Target, an RNA-binding S4 domain-containing protein from a Flavobacteriales bacterium: MRIDKFLWCVRLARTRSEATGFCSNGKVMIDDEIVKPSKMIYPNAVLKFKVNPIWRSFKIIEIPKSRVGAKLVNTLIIETTTQADLDLIHQIAQTNRENRSQGLKGRPTKKDRRDLDDWTN

Starting binder, a nanobody: QVQLVESGGGLVQAGGSLRLSCAASRSTVFVPHMGWYRQAPGKQRELVADIDFFGSANYADSVKGRFTIARDNAKNTAYLQMNSLKPEDTAVYYCNAAAMGGGYEDLWGQGTQVTVSS

Here is the predicted structure of the unmutated complex.
């Protein structure tokens, strides 16, 4: 099965077109190589998504015949992101929360402008 | 267990603005997609807007140019800015998310009433 179809089948992408875009934009690796949407995949391959500052990692368990329901996704992929990377994400999130609660909230810099900050106020 | 925490909504006059927010209860969970559906009385639930983890958004034709969806991946939170509101935008708005945090889940919020008076 092509990787772009697989991403759609396991509900990591909402549409085939989105799945193709993830691959074309360099957001997807198979076995530590950035892949084209047409890359063929097999069981035991390692799928990674670029989720700054880390790559979230998944082991492919089984190749489905078609798009599956949400409850079946867990039979097809298992997250294998390292605990070190999960701890890093958790630490960054906790630090941001602590800074907000302690009144250490600076306004974002011009380069750090986030539309979301305007929305949380 | 991952939950969606919704806020925002309420009563506003036509032409006004509202902002909805929806947060996954754990920041370390992978959330491939987030979005809003709405349901008016006597109508079927319809997609309003959704956004993938990489920031690509889709909008219903009826809200294009008036609504903006964005997300903060560090907080696993999505925001729906609703501008130039019309009485036909009156509905219950439901947050929906795909979440991966000990397994894949399809999550729905409890819903938030938005009422636009003429």
């Amino acid at each position: 099965m092509r990787i772009d179809k697989f991403l759609w089948c396991v509900r990591l992408a909402r549409t085939r077109s989105e799945a193709t875009g993830f691959c074309s934009n360099g957001k997807v690796m198979i076995d530590d190589e950035i892949v084209k949407p047409s890359k063929m995949i097999y069981p035991n391959a390692v799928l990674k998504f670029k989720v700054n500052p880390i790559w979230r990692s998944f082991k492919i368990i089984e190749i489905p015949k078609s798009r599956v329901g949400a409850k079946l996704v867990n039979t097809l992929i298992i997250e294998t992101t390292t605990q070190a990377d999960l701890d890093l994400i958790h630490q960054i999130a906790q630090t941001n929360r602590e800074n907000r609660s302690q009144g250490l909230k600076g306004r974002p810099t011009k380069k750090d402008r986030r539309d979301l900050d305007d929305w949380t106020n | 267990q991952v939950q969606l925490v919704e806020s925002g909504g309420g009563l506003v006059q036509a032409g006004g603005s509202l902002r909805l927010s929806c947060a996954a209860s754990r920041s370390t969970v992978f959330v491939p997609h987030m979005g809003w559906y709405r349901q008016a009385p006597g109508k079927q639930r319809e997609l309003v807007a959704d956004i993938d983890f990489f920031g690509s958004a889709n909008y219903a034709d009826s809200v294009k140019g008036r609504f903006t969806i964005a997300r903060d991946n560090a907080k696993n939170t999505a925001y729906l800015q609703m501008n130039s509101l019309k009485p036909e935008d009156t509905a219950v708005y439901y947050c929906n998310a795909a979440a991966m945090g000990g397994g894949y889940e399809d999550l729905w919020g409890q819903g938030t009433q938005v009422t636009v008076s003429s």

The site centred on the target's strand residues Phe49, Val51, Arg56 and Phe58, which met the binder's CDR1. CDR2 faced a helix bearing Glu18 and Phe22, along with Arg14 in a nearby loop, while CDR3 reached Arg11, Ile77 and the helical stretch from Ala70 to Asn74. Numbering is sequential along each chain and follows no antibody scheme. All structures and effects on binding were computed, and none was measured.

## Trial 1

F54W + D106S was predicted to diminish binding, so the starting design remained the incumbent. In CDR2, Phe54 had rested against the target's Phe22, Lys27 and Phe49. Tryptophan kept those partners and added a hydrogen bond to the Lys50 backbone, but the pose shifted and the binder's His33 lost the target's Ala13. The larger ring may have been awkward to accommodate. Position 106 only grazed the target either way.

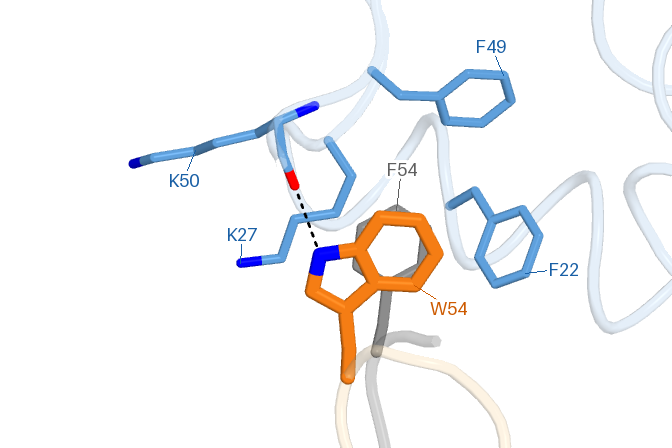
F54W beside target Phe22, Lys27, Phe49 and Lys50, with the old side chain gray, the new one orange and target residues blue. Dashes in these pictures mark polar contacts in a single prediction; some don't hold up in repeat predictions, and the text doesn't count them.

## Trial 2

With F30K + Y104H, predicted affinity decreased sharply, and the pair was dropped. Phe30 in CDR1 had lain against the target's Phe49, Val51, Arg56 and Phe58, a largely nonpolar patch unlikely to welcome lysine's charge. Tyr104 in CDR3 had covered the target's Arg11, Ala70 and Val73, where histidine would offer less surface. The variant had no reliable pose, so both explanations were inferences.

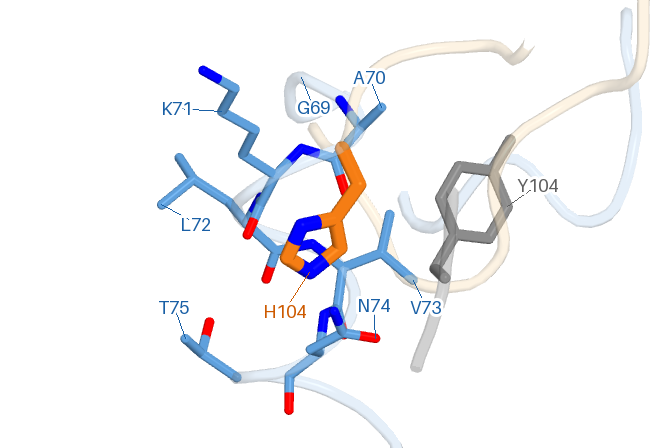
Y104H, overlaid on the earlier pose, near target Ala70, Val73 and Asn74.

## Trial 3

T28G + F30G + H33L was far inferior by the score and was discarded, with no dependable binding geometry. Thr28 had touched the target's Ile89 and His90 and bonded to Arg56 through its backbone, while His33 had met Ala13 and Arg14. The glycines removed side-chain packing, including the Phe30 ring, and probably loosened CDR1.

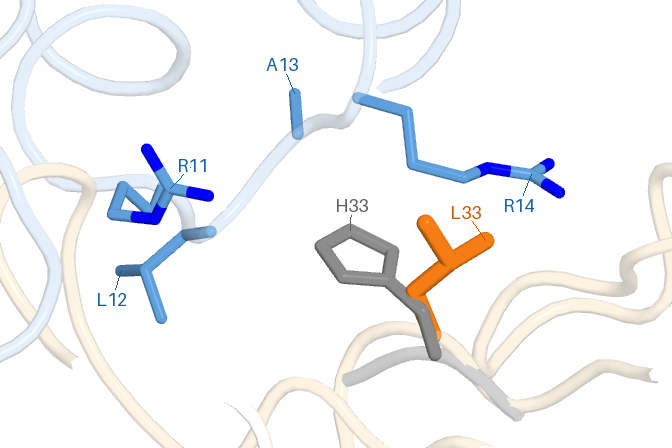
H33L, overlaid on the earlier pose, beside target Arg11, Leu12, Ala13 and Arg14.

## Trial 4

F54Q + G102D was predicted to boost binding and became the incumbent. Gln54 gave up the target's Phe49 but stayed against Phe22 and Lys27 and hydrogen-bonded to the Phe22 backbone. In CDR3, Gly102 had lacked a steady contact, whereas Asp102 bonded through its backbone to the target's Asn74, as Tyr104 ceased to do.

The binder's Phe30, Asn73 and Ala74 also gained packing on the target's Leu12, Val51 and Ile92, respectively, while its His33 lost Ala13 and its Asn58 lost a bond to Glu18. Neither replacement could be credited alone.

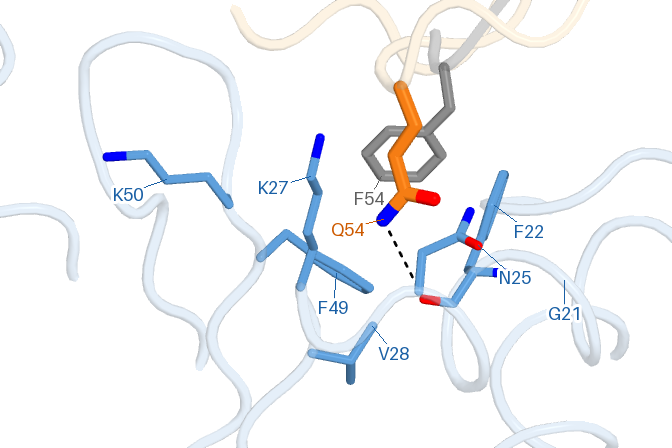
F54Q among target Phe22, Asn25, Lys27 and Phe49.

## Trial 5

T28E + F30W + F53G was predicted to be very harmful and was not kept. No trustworthy pose emerged. Phe53 in CDR2 had packed against the target's Phe22, Phe49 and Val51, a nonpolar surface that glycine could not cover. Tryptophan may have crowded the space Phe30 occupied, and glutamate put a charge where Thr28 had met the target's Leu86 and His90.

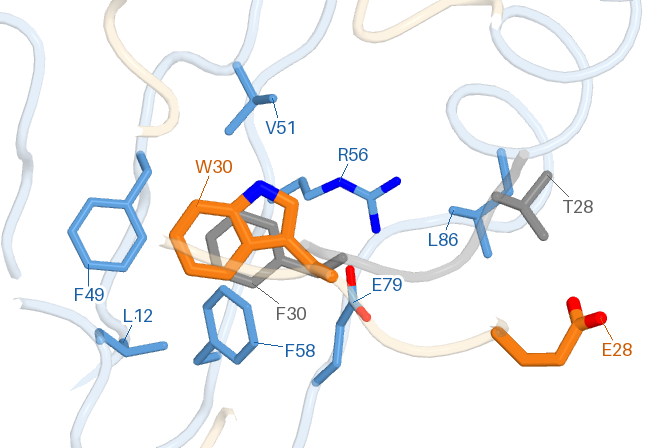
F30W and T28E, overlaid on the earlier pose, with target Phe49, Val51, Arg56, Phe58 and Leu86.

## Trial 6

Predicted affinity decreased steeply for H33T + D50H + M100T, leaving the incumbent in place. The variant's placement was uncertain. His33 and Asp50 had both contacted the target's Arg14, Asp50 through a salt bridge that histidine could not reproduce. Threonine was probably also too short and polar to replace Met100 of CDR3 against the target's Phe58 and Ile77.

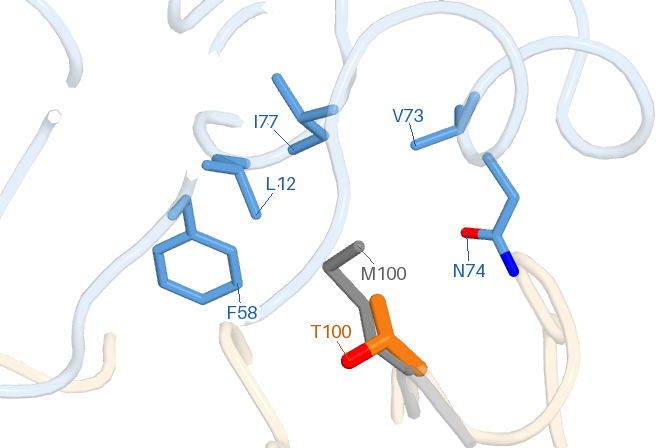
M100T, overlaid on the earlier pose, near target Leu12, Phe58 and Ile77.

## Trial 7

F53I + Q54F was predicted to be harmless but brought no gain, so it was not adopted. Ile53 retained the target's Val51 and lost Phe22 and Phe49. Phe54 regained Phe49 at the cost of glutamine's hydrogen bond, and the binder's Tyr104 recovered its backbone bond to the target's Asn74. Packing gained at one position may have offset packing lost at its neighbour.

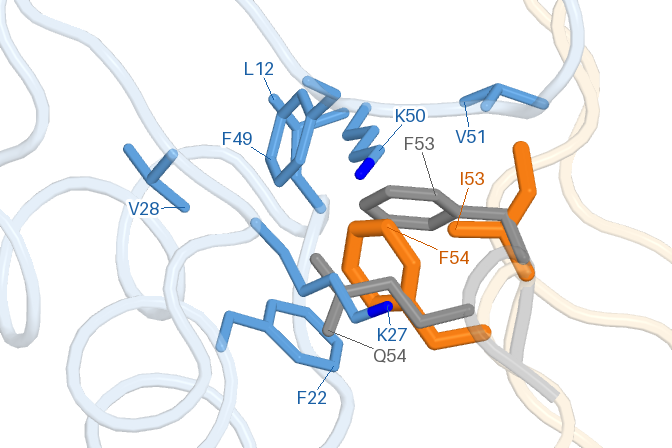
Q54F and F53I with target Phe22, Lys27, Phe49 and Val51.

## Trial 8

D50A + D102L was predicted to diminish binding greatly and was set aside without a credible pose. Alanine removed the salt bridge to the target's Arg14, a plausible cause. Asp102 had bonded to the target's Asn74 through its backbone, which leucine could in principle also do, although it might have altered the loop's shape.

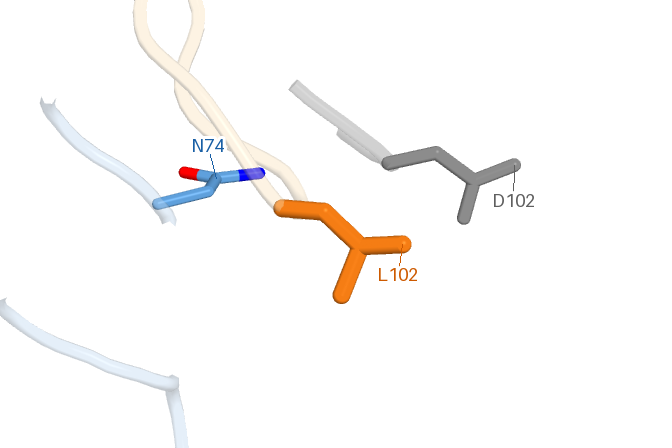
D102L, overlaid on the earlier pose, beside target Asn74.

## Trial 9

D52N + S56E, both in CDR2, was superior by the score and became the new incumbent. Asp52 had sat close to the target's Glu18, acid against acid. Asparagine, similar in size but neutral and able to donate a hydrogen bond, bonded to Glu18 while staying against Phe22. Ser56 had made no steady contact. Glu56 reached the target's Asn25 with a hydrogen bond, though it brought its own negative charge near Glu18. The new bonds apparently outweighed that repulsion.

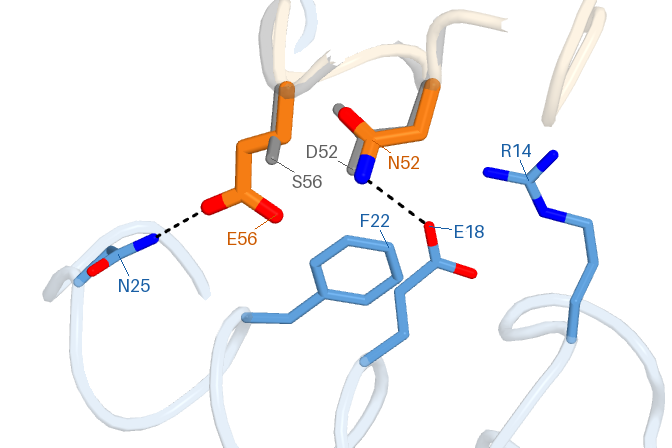
D52N and S56E with target Arg14, Glu18, Phe22 and Asn25.

## Trial 10

For P32L + E56S + M100L, predicted affinity decreased markedly, and the incumbent stood. Serine withdrew the side chain that had bonded to the target's Asn25. Pro32 in CDR1 had only brushed the target's Leu12, and Met100 had lain on Phe58 and Ile77. Both leucines preserved nonpolar character, and without a reliable pose the contacts did not explain so large a loss.

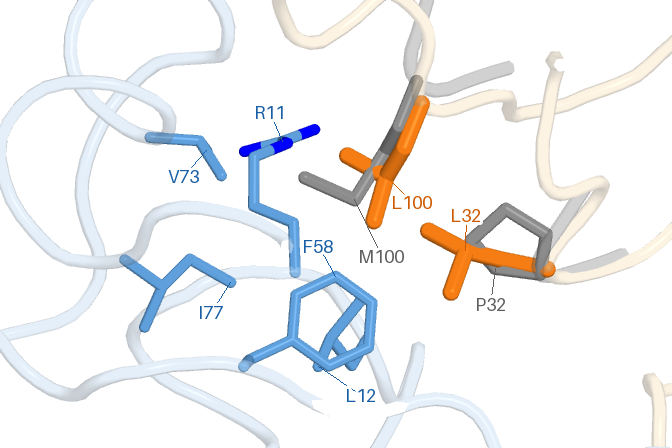
M100L and P32L, overlaid on the earlier pose, near target Leu12, Phe58 and Ile77.

## Trial 11

P32L + Q54F + M100L was predicted to be helpful and was carried forward. Leu32 packed against the target's Leu12, which proline had scarcely reached. Leu100 kept Phe58 and exchanged Ile77 for Leu12, so both leucines converged on one nonpolar side chain. Phe54 added the target's Phe49 to Phe22 and Lys27.

Elsewhere, the binder's Phe30 regained Phe49, and the backbones of Val29 and Asp102 bonded to the target's Arg56 and Asn74. Glu56 no longer sat close to Glu18, while Tyr104 lost a bond to the Arg11 backbone. The same leucines had appeared in trial 10, so their effect seemed to depend on having Phe54, Glu56 or both.

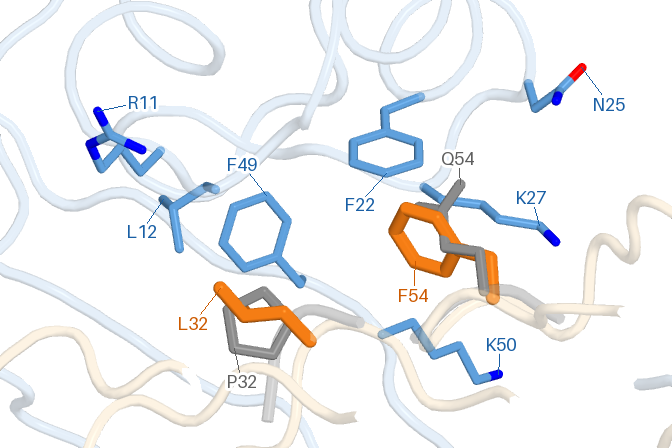
Q54F and P32L with target Leu12, Phe22, Lys27 and Phe49.

## Trial 12

T28N + F30M + L100G was much inferior by the score and was rejected, with its pose unresolved. Asparagine lacked the methyl group of Thr28, which had touched the target's Leu86. Methionine traded the flat Phe30 ring for a flexible chain, and glycine removed the Leu100 side chain. Both changes probably weakened packing around the target's Phe58.

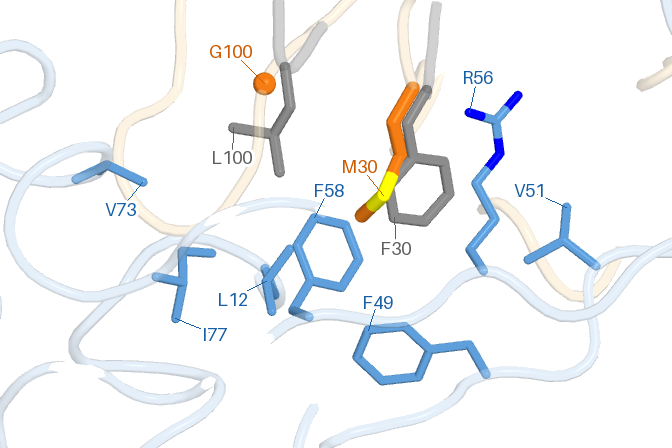
F30M and L100G, overlaid on the earlier pose, near target Leu12, Phe49, Val51 and Phe58.

## Trial 13

N52W + G55S was predicted to diminish binding severely and was not retained. The pose shifted, and Trp52 lay against the target's Arg11, Gly69 and Ala70, away from the Glu18 and Phe22 that asparagine had engaged. Position 55 made only glancing contact before and after. The binder's Thr28, Phe30 and Leu32 picked up the target's His90, Leu12 and Val73, but Phe30 lost Phe49 and Val51, and Val29 lost its bond to Arg56. Tryptophan was probably too bulky for the original seat.

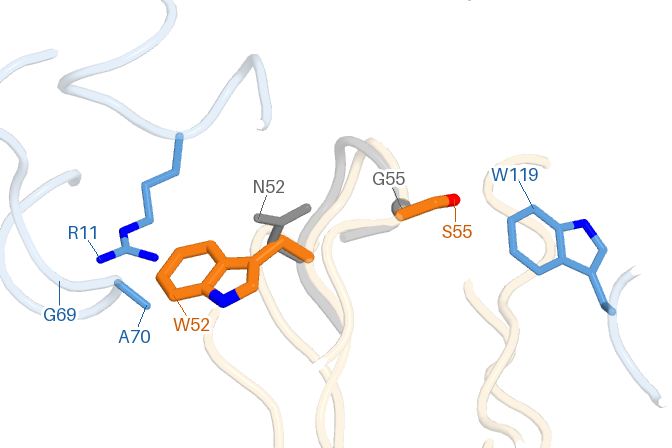
N52W and G55S, with the old binder overlaid on the new pose, and target Arg11, Gly69, Ala70 and Trp119.

## Trial 14

L100I + Y104D brought a large decrease in predicted affinity, so the incumbent was unchanged. The variant could not be placed with confidence. Aspartate stripped away the ring that had covered the target's Arg11, Ala70 and Val73 and put a charge by a partly nonpolar surface. Isoleucine's earlier branch may also have fitted Leu12 and Phe58 less well.

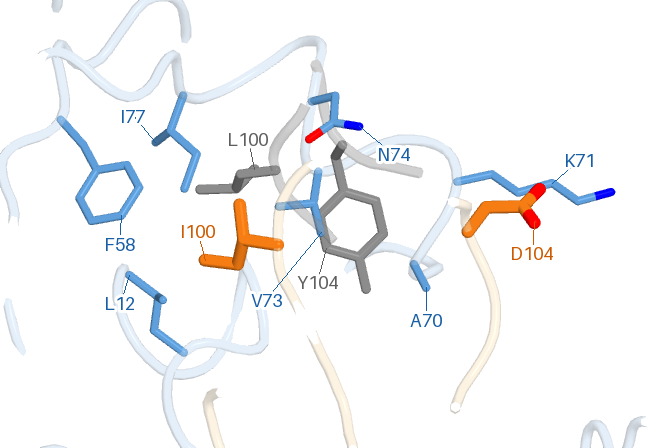
L100I and Y104D with target Leu12, Phe58, Ala70 and Val73.

## Trial 15

N52D + F53G was predicted to be strongly harmful and was abandoned, again with an uncertain pose. Aspartate presumably restored the repulsion with the target's Glu18, and glycine removed the ring spanning Phe22, Phe49 and Val51. Earlier incumbents had held a pose with Asp52, making the missing ring the likelier cause, though this was not isolated.

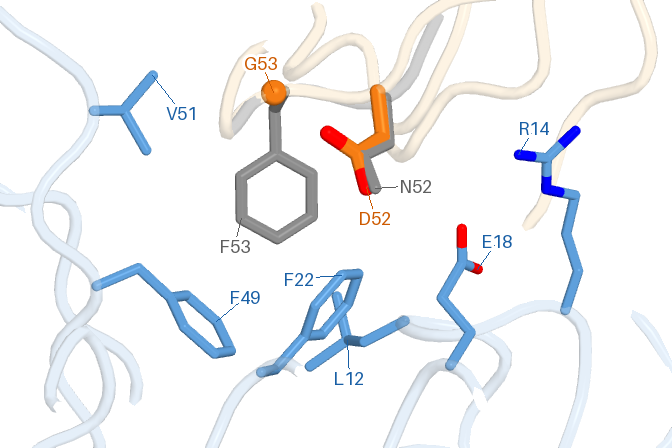
N52D and F53G, overlaid on the earlier pose, with target Glu18, Phe22, Phe49 and Val51.

## Trial 16

By the score, S27T + F30L + Y104T was far inferior, and it was not adopted. No convincing pose was found. Ser27 in CDR1 had merely skimmed the target around Arg56 and His90. The other replacements put smaller side chains in place of the Phe30 and Tyr104 rings, probably thinning the packing in both CDR1 and CDR3.

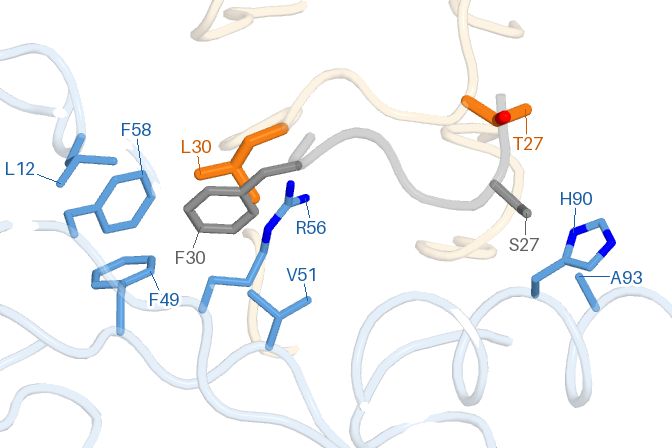
F30L and S27T with target Phe49, Val51, Arg56, Phe58 and His90.

## The resulting design

The best design was the incumbent from trial 11: QVQLVESGGGLVQAGGSLRLSCAASRSTVFVLHMGWYRQAPGKQRELVADINFFGEANYADSVKGRFTIARDNAKNTAYLQMNSLKPEDTAVYYCNAAALGDGYEDLWGQGTQVTVSS

It carried P32L + D52N + S56E + M100L + G102D, with position 54 back at phenylalanine. It was far superior to the start by the score, and its predicted interface was confident.

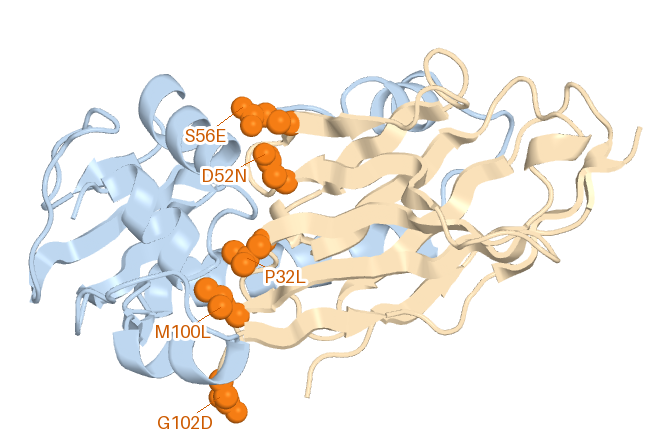
The whole final complex, with the target pale blue, the binder pale orange and side chains differing from the start as orange spheres.

## What the target wanted

The predictions favored aromatic packing at the centre, with binder Phe30 on the target's Phe49, Val51, Arg56 and Phe58, and binder Phe53 and Phe54 around Phe22 and Phe49. Position 54 also accepted glutamine. Leucines at binder positions 32 and 100 covered the target's Leu12, and Tyr104 covered its Arg11, Ala70 and Val73.

Around that core, they favored matched polar partners on the binder: the acid Asp50 for Arg14, the neutral donor Asn52 for Glu18, and the long acceptor Glu56 for Asn25. The backbones of Thr28 and Val29 held the target's Arg56, and that of Asp102 held Asn74.

They disfavored variants that replaced Phe30, Asp50 or Tyr104, put glycine at 53 or a small residue at 100, or introduced tryptophan at 52 or 54. Because every trial combined replacements, these preferences rested on recurring patterns and contacts, and no single position was tested alone.